Side-chain substitutions in a nanobody modelled against a YhcH/YjgK/YiaL family protein

The target was a YhcH/YjgK/YiaL family protein from Pasteurellaceae, with the sequence: MIFGHISNVNPNPYPQAIRLALEYLTKTDFDAMTPGRYSLKGDKIYVQVLDLETKPKAEYLPEIHRTFIDVQYLHAGTEIMAVSPDLGNNPVAIEYDPERDILYYAEVENEQELHCQPGNFAVFFPEDTHRAAIYDGSGKIRKIVVKIALSEIEESL

The starting binder was a nanobody, numbered here sequentially rather than by an antibody scheme: EVQLVESGGGVVQPGGSLRLSCAASGFTIGKNVMSWVRQAPGKGPEWVSRIIAGSDKTYYADSVKGRFTISRDNSKNTLYLQMNSLRPEDTALYYCARWIESGGRFSSSSQGTLVTVSS

The two are predicted to dock like this:
């Protein structure tokens, strides 16, 4: 996983698809956008603009994705993003859904909490269990999720 | 309309037992991932136990493992939490919640049931 702030990131060490996502996040006026899905590169790289209510951590299950990477960016408000490395030994709560590209675990071990402010971002790879939009003082947030197909990362290597 | 109604809370001595019930309407409890959550005075909500849809597979927080048992009776559309060897730190408001797959979180509209463990 990667954790940073959009105002001070060196994109050069990252794969081209992640650099494209970070550049998009830096340049875009999200205050001017409506919630919805936007395409950056067909169905391989797309953007979700989300207005969400934050909830206690207990209301979420840890999740993974198998075919996409998440670049999660907090635009407004505060949230916790919780993360734990997937070692392949977590009990499954909801089996993998290939249509949604998601699996939910019943529990995870060694979970770390990232206390996020506007401008913070995290990159979650398929091996990163995560749950986000966790209440940390703001009842409502605007966040941006850039979804990057794994094939776009493998091609750029 | 989806509703969850908890009952069975009360005041109990340390080392005692209680059984909580969560009666569900508007959905089938056996087809849903269900959770018990508690909130102690002055603290945030803490998950306690989960039961997986379509199976008897159960999971517990470390703080309650070996003392608490989650179960369900599909014929009564009711979820249970058997709490044994109760301790003062188990004092909390307990509520049940169901997983909302489209929303990616547990949801509850109930008030919960209060458990107080004190001498």
């Amino acid at each position: 996983m990667i954790f940073g702030h959009i105002s001070n990131v060196n994109p050069n060490p990252y794969p081209q698809a992640i650099r494209l996502a970070l550049e998009y996040l830096t340049k875009t006026d999200f205050d001017a956008m409506t919630p919805g899905r936007y395409s950056l590169k067909g169905d391989k790289i797309y953007v979700q603009v989300l207005d969400l209510e934050t909830k206690p951590k207990a209301e979420y299950l840890p999740e993974i994705h198998r075919t996409f990477i998440d670049v999660q960016y907090l635009h407004a408000g505060t949230e916790i993003m919780a993360v734990s490395p997937d070692l392949g030994n977590n009990p499954v709560a909801i089996e993998y859904d290939p249509e949604r590209d998601i699996l939910y675990y019943a529990e995870v071990e060694n979970e770390q909490e990232l206390h996020c402010q506007p401008g913070n971002f995290a990159v979650f790879f398929p091996e990163d269990t995560h749950r986000a939009a966790i209440y940390d003082g703001s009842g409502k947030i605007r966040k941006i999720v850039v979804k990057i197909a794994l094939s776009e990362i493998e091609e750029s290597l | 309309e989806v509703q969850l109604v908890e009952s069975g809370g009360g005041v109990v001595q340390p080392g005692g037992s209680l059984r909580l019930s969560c009666a569900a309407s508007g959905f089938t409890i056996g087809k849903n991932v269900m959770s018990w959550v508690r909130q102690a005075p002055g603290k945030g909500p803490e998950w306690v136990s989960r039961i997986i849809a379509g199976s008897d597979k159960t999971y517990y927080a470390d703080s309650v493992k070996g003392r608490f048992t989650i179960s369900r009776d599909n014929s009564k559309n009711t979820l249970y939490l058997q709490m044994n060897s109760l301790r003062p730190e188990d004092t909390a408001l307990y509520y049940c919640a169901r997983w909302i797959e489209s929303g990616g979180r547990f949801s509850s509209s109930s008030q919960g049931t209060l458990v107080t463990v004190s001498s």

All structures and outcomes described below were computed predictions, unverified by measurement.

The first candidate carried R105F/F106W. Binder R105 had lain against target K55, E59 and Y60, forming a salt bridge with E59, while binder F106 had touched target E59 and L61 and shared a backbone hydrogen bond with E59. Once these substitutions were made, the binder was predicted to bind far more loosely. It could not be placed reliably on the target, and the starting design remained the current lead. The lost charge pair or the bulkier ring at position 106 may have been responsible.

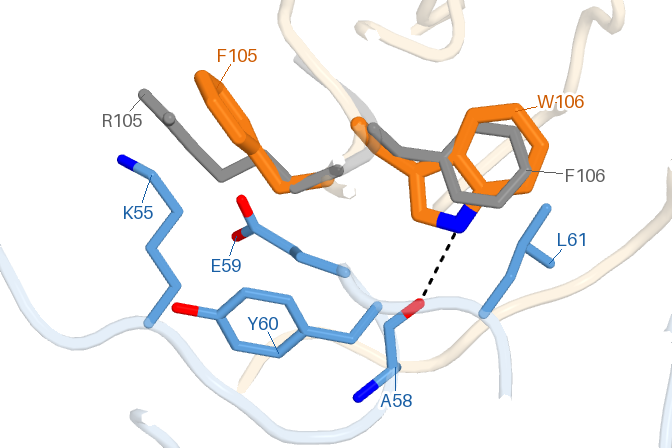
R105F/F106W beside target K55, A58, E59, Y60 and L61, with old side chains in gray, new ones in orange and target residues in blue. These views use one predicted model apiece and draw its polar contacts as dashes; some don't hold up in repeat predictions, and the text doesn't count them.

In I52L/G103E, binder I52 had rested on target A93, whereas G103 had no persistent contact. Taken together, the substitutions appeared to favor binding in the model, and both entered the current lead. L52 still met A93, E103 found no steady partner, and binder R50 no longer sat near the like charge of target R131. Reduced repulsion may have helped, but the direct contacts did not explain the gain.

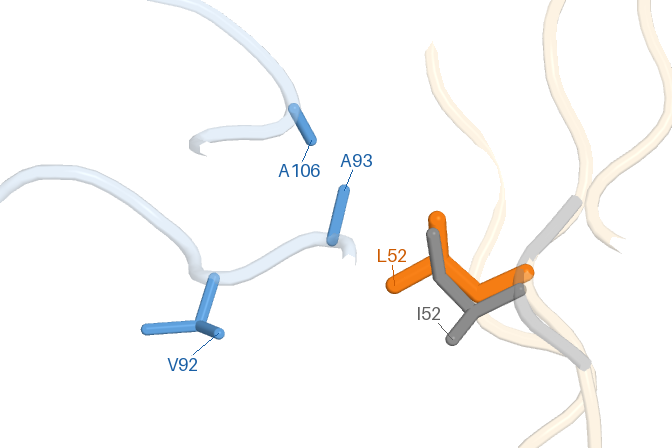
I52L beside target V92, A93 and A106.

The next candidate was I29V/E101Y. Binder I29 had no stable contact, while E101 formed a salt bridge with target R100 but also lay near the acidic target D97. Compared with the current lead, this binder showed a gain in predicted affinity, and both substitutions were kept. Y101 packed against target I94 and R100, hydrogen-bonded to D97 and bonded through its backbone to R100. V29 made no lasting contact, so replacing a repelled carboxylate with a polar aromatic ring seemed the likelier cause, although it was not tested alone.

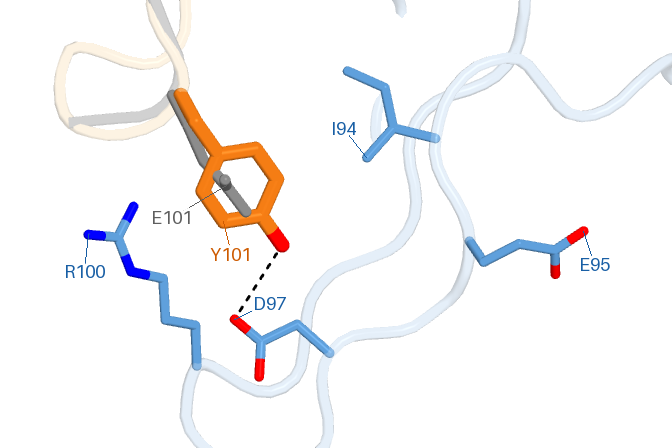
E101Y among target I94, E95, D97 and R100.

L52H/Y59W/G104V/F106N altered several patches at once. On the target, A93 had supported binder L52; P91, A106 and E107 had supported Y59; and E59 and L61 had supported F106. Binder G104 had only grazed target Y60 and Y104. The result was a far looser predicted binder than the current lead, with no dependable binding geometry. Exchanging nonpolar side chains for polar ones at 52 and 106 was one possible cause among several.

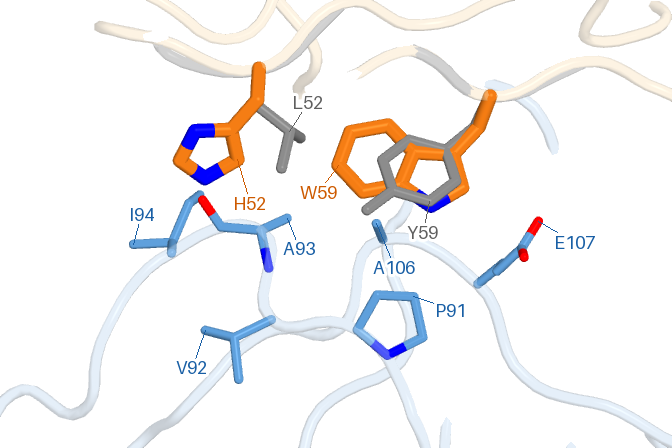
Y59W and L52H, overlaid on the earlier design's pose, near target P91, V92, A93, I94, A106 and E107.

R50N/Y101G shortened two binder side chains. R50 had lain on target L61 and hydrogen-bonded to the backbone of target A106, and Y101 had engaged target I94, D97 and R100. With both replaced, the binder was expected to hold the target much more loosely. N50 only brushed target L61 and A93, and G101 kept just the backbone bond. The nanobody shifted, parting from target P91 at Y59 and from A93 at L52, which suggested that one or both long side chains had helped set its orientation.

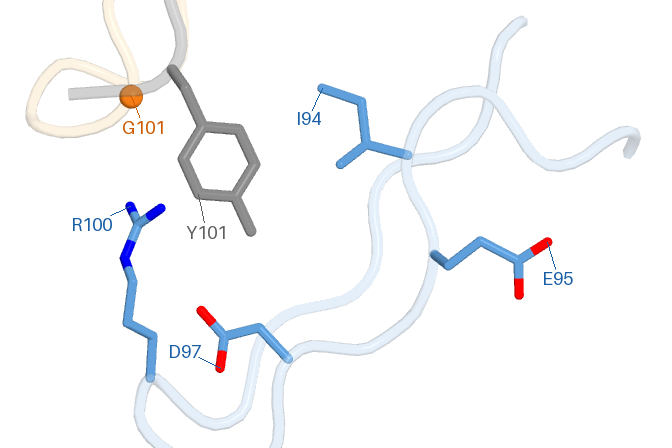
Y101G with target I94, E95, D97 and R100.

R50F/Y101R placed large residues at the same positions, where R50 had met target L61 and A106, and Y101 target I94, D97 and R100. The pair appeared to disfavor binding in the prediction. F50 packed against L61, A93 and A106 but could not form the hydrogen bond, while R101 gained a salt bridge to D97 and lost the tyrosine's packing. The new interactions apparently did not repay those given up.

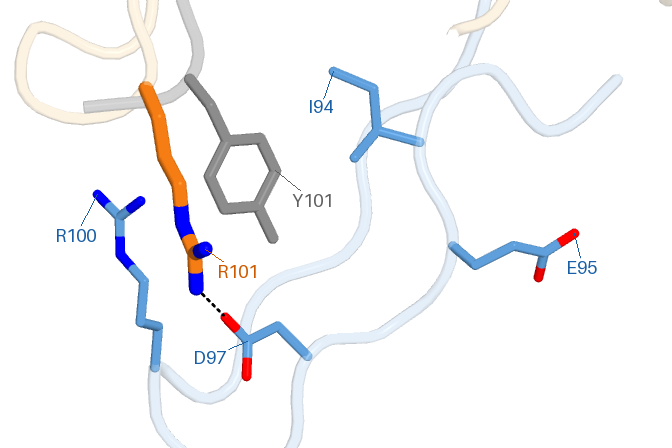
Y101R with target I94, E95, D97 and R100.

In L52H/Y101L/S102R/F106L, the outgoing residues had respectively touched target A93, the patch around target I94, target R100 (marginally), and target E59 and L61. Relative to the current lead, the candidate showed a large loss of computed affinity. Its placement was too uncertain for contacts to be assigned. Removing two aromatic rings, or bringing a positive charge near R100, could each have contributed.

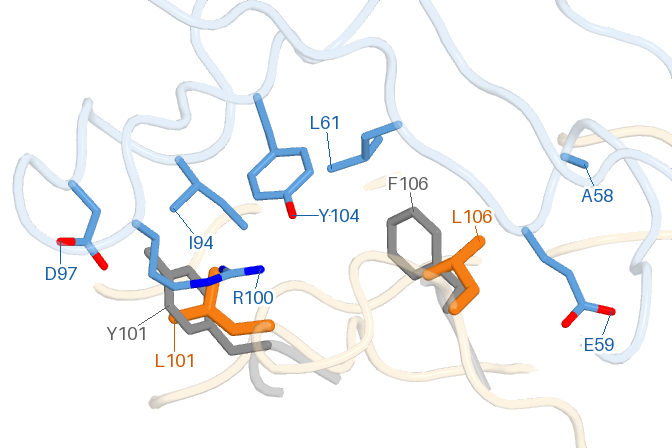
Y101L and F106L near target A58, E59, L61, I94, D97, R100 and Y104.

K31D/I100D/S102E/S107L was evaluated next. Of these binder residues, S102 had lightly touched target R100 and the others had no steady contact. The resulting binder was predicted to be tighter than the current lead and replaced it. E102 still only skimmed R100 and the rest gained no partners, so contacts did not account for the improvement. The added negative charge may have suited basic target residues such as R100 at longer range.

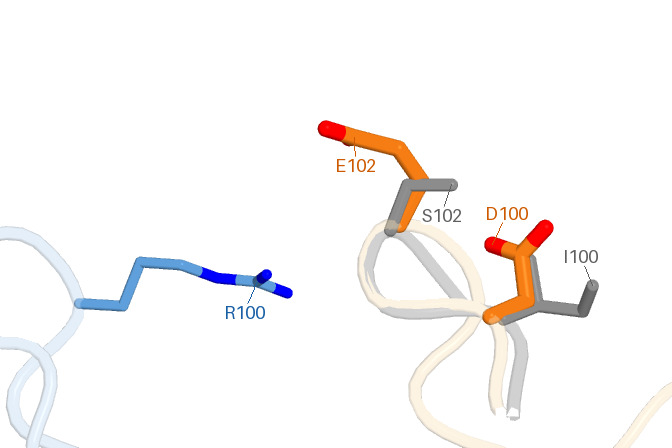
S102E and I100D shown with target R100.

W99N/G104L replaced binder W99, which had packed against target Y60, L61, I94 and Y104, and binder G104, which lay at the fringe of Y60 and Y104. Once the pair was introduced, modelled binding became far looser. No trustworthy complex emerged. Asparagine was probably too small and polar to cover this hydrophobic patch, although leucine may also have crowded the neighboring tyrosines.

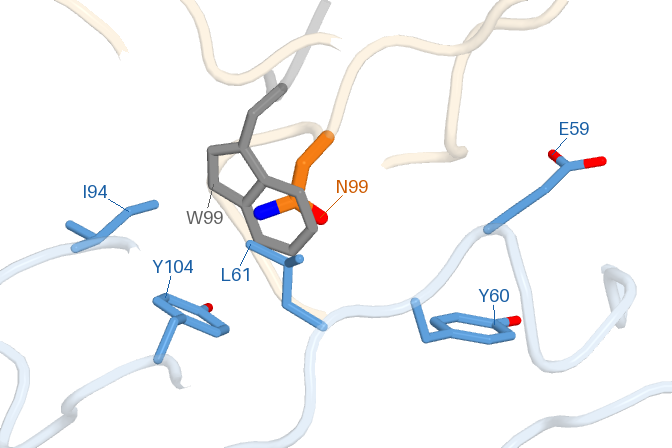
W99N among target E59, Y60, L61, I94 and Y104.

L52M/R105E changed the binder leucine on target A93 and reversed the charge of the arginine lying against target K55, E59 and Y60. Together the substitutions were predicted to disfavor binding strongly, and the model settled on no reliable arrangement. A glutamate would have removed the salt bridge and could have repelled E59, perhaps outweighing any attraction to K55. The methionine's share was unknown.

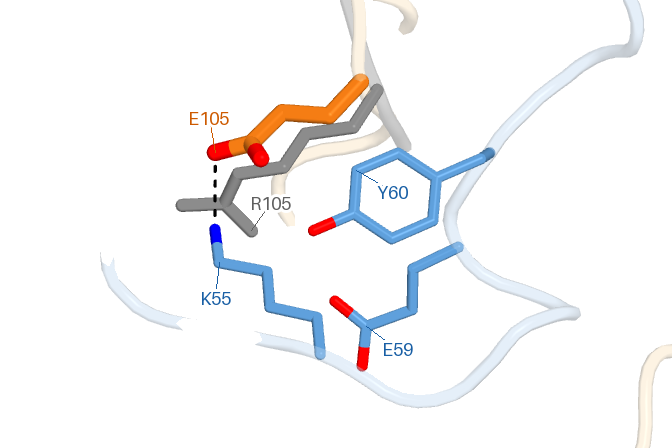
R105E beside target K55, E59 and Y60.

In Y59P/G104T, binder Y59 had spanned target P91, A106 and E107, and binder G104 had scarcely reached target Y60 and Y104. Against the current lead, this candidate lost predicted affinity. P59 retained only E107, while T104 now packed against Y104. Binder R50 gained a hydrogen bond to the backbone of target A58 but again neared target R131, and binder W47 left A58. The loss of the tyrosine's broad surface plausibly outweighed the added contacts.

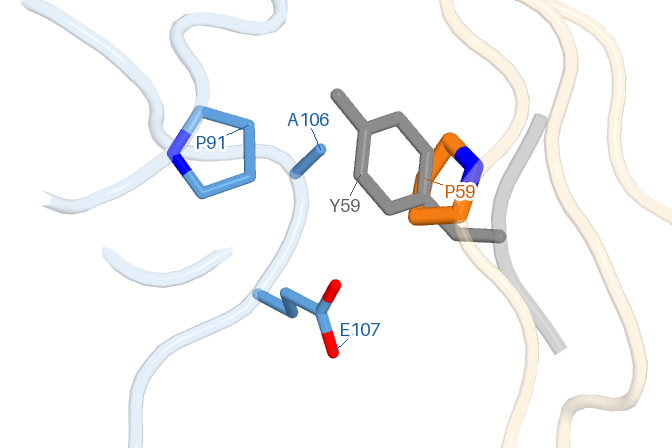
Y59P beside target P91, A106 and E107.

L52A/Y59V/W99I/Y101E reduced the size of four binder residues. L52 and Y59 had covered target P91, A93, A106 and E107, and W99 the patch around target L61. Y101, in the current lead, touched target I94 and kept its backbone bond to R100. The candidate was computed to be a far looser binder, with no well-defined position on the target. Extensive loss of packing was the probable reason, possibly compounded by the return of an acid near target D97.

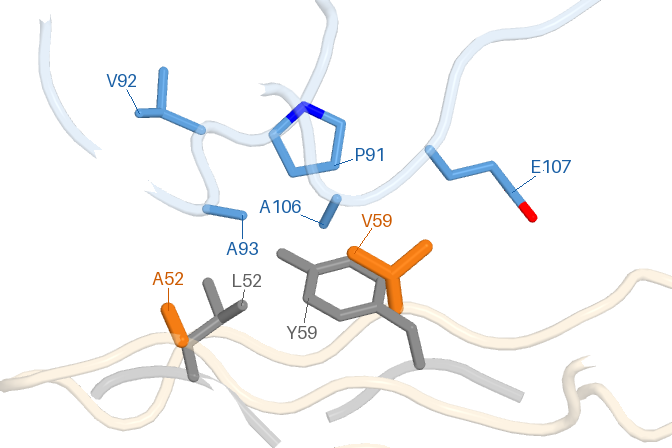
Y59V and L52A near target P91, V92, A93, A106 and E107.

Y59F/F106Y removed a hydroxyl from the binder ring on target P91, A106 and E107 and added one to the ring on target E59 and L61. With this exchange, the binder was predicted to bind more loosely. Both rings kept their contacts, and binder R50 gained packing against A106, so the contacts offered no explanation. A cost of partly burying the new hydroxyl was conceivable, but neither substitution was isolated.

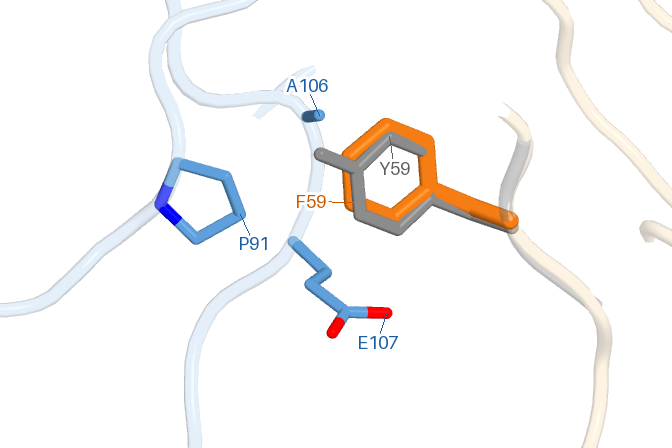
Y59F beside target P91, A106 and E107.

R50S/F106Y paired the same change over target E59 and L61 with removal of the binder arginine that met target L61 and A106. In combination, they appeared to disfavor modelled binding strongly. Y106 preserved its contacts, but S50 merely grazed target A93. The nanobody moved, so that binder P45 slid from target P56 to A58, binder W47 passed from A58 to A93 and A106, and L52 left A93. A shift had also accompanied R50N, supporting the inference that a long side chain here steadied the interface.

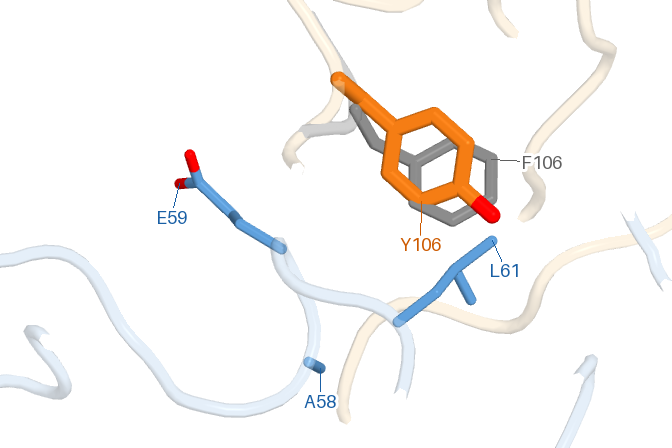
F106Y beside target A58, E59 and L61.

W99F/Y101W/G104W/F106R reworked the binder's third hypervariable loop, whose original residues had together contacted target E59, Y60, L61, I94, R100 and Y104. In comparison with the current lead, it showed a steep fall in predicted affinity. No bound arrangement could be trusted. Although the loop remained rich in aromatic residues, their sizes and positions probably no longer matched the surface, and a charge at 106 may have suited L61 poorly.

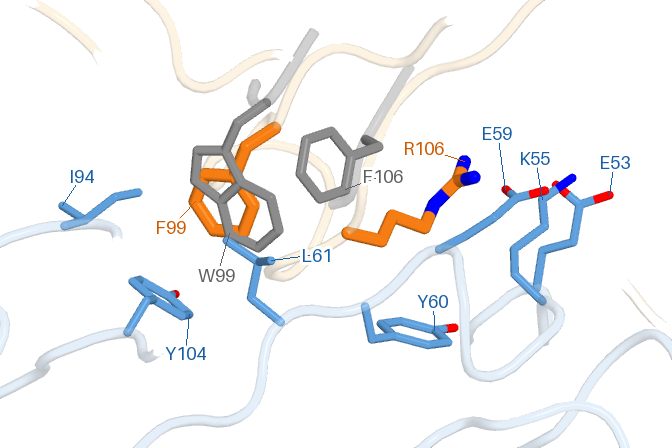
W99F and F106R near target E53, K55, E59, Y60, L61, I94 and Y104.

W99I/G104L put aliphatic residues in place of the binder tryptophan on target Y60, L61, I94 and Y104 and the glycine at that patch's edge. The result was expected to be a far looser binder than the current lead, and its docking was again uncertain. Isoleucine thus did not rescue the loss seen with asparagine. Hydrophobicity alone may have been insufficient at 99, but G104L was present in both candidates and could equally have been responsible.

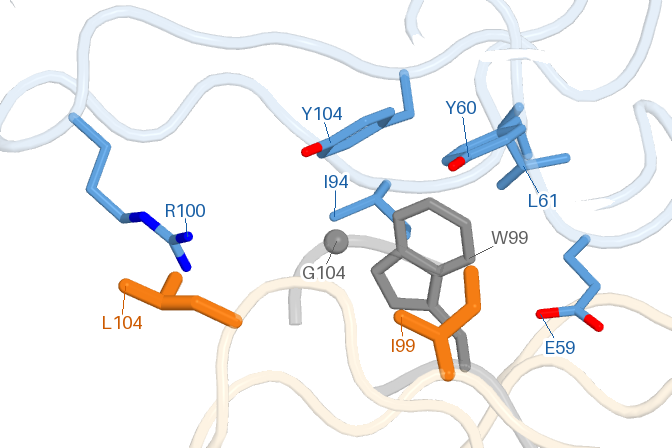
W99I/G104L, overlaid on the earlier design's pose, near target E59, Y60, L61, I94, R100 and Y104.

The best design overall combined I52L/G103E, I29V/E101Y and K31D/I100D/S102E/S107L. It was predicted to bind far better than the starting nanobody, through a confidently modelled interface, and had the sequence: EVQLVESGGGVVQPGGSLRLSCAASGFTVGDNVMSWVRQAPGKGPEWVSRILAGSDKTYYADSVKGRFTISRDNSKNTLYLQMNSLRPEDTALYYCARWDYEEGRFLSSSQGTLVTVSS

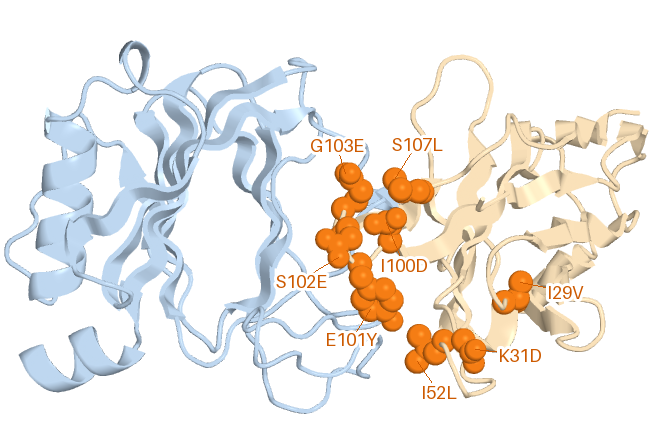
The final complex, with the target in pale blue, the binder in pale orange and side chains that differ from the start as orange spheres.

Overall, the predictions favored aromatic binder residues over the target's hydrophobic surface: W99 on Y60, L61, I94 and Y104; F106 on L61, with a backbone bond to E59; Y101 on I94; and Y59 across P91, A106 and E107. They also favored two binder arginines, R50 reaching the backbone of target A106 and R105 pairing with target E59. Binder L52 on target A93, P45 on P56 and W47 on A58 completed the interface, and acidic residues were accommodated at binder positions 31, 100, 102 and 103, which made little or no contact.

Because substitutions always came in groups, these preferences remained inferences. The predictions argued against short residues at binder position 50, loss of the positive charge at 105, replacement of the glycine at 104, and removal or even modest alteration of the rings at 59, 99, 101 and 106. They favored keeping that core intact, with a tyrosine beside target I94 and negative charge confined to the periphery.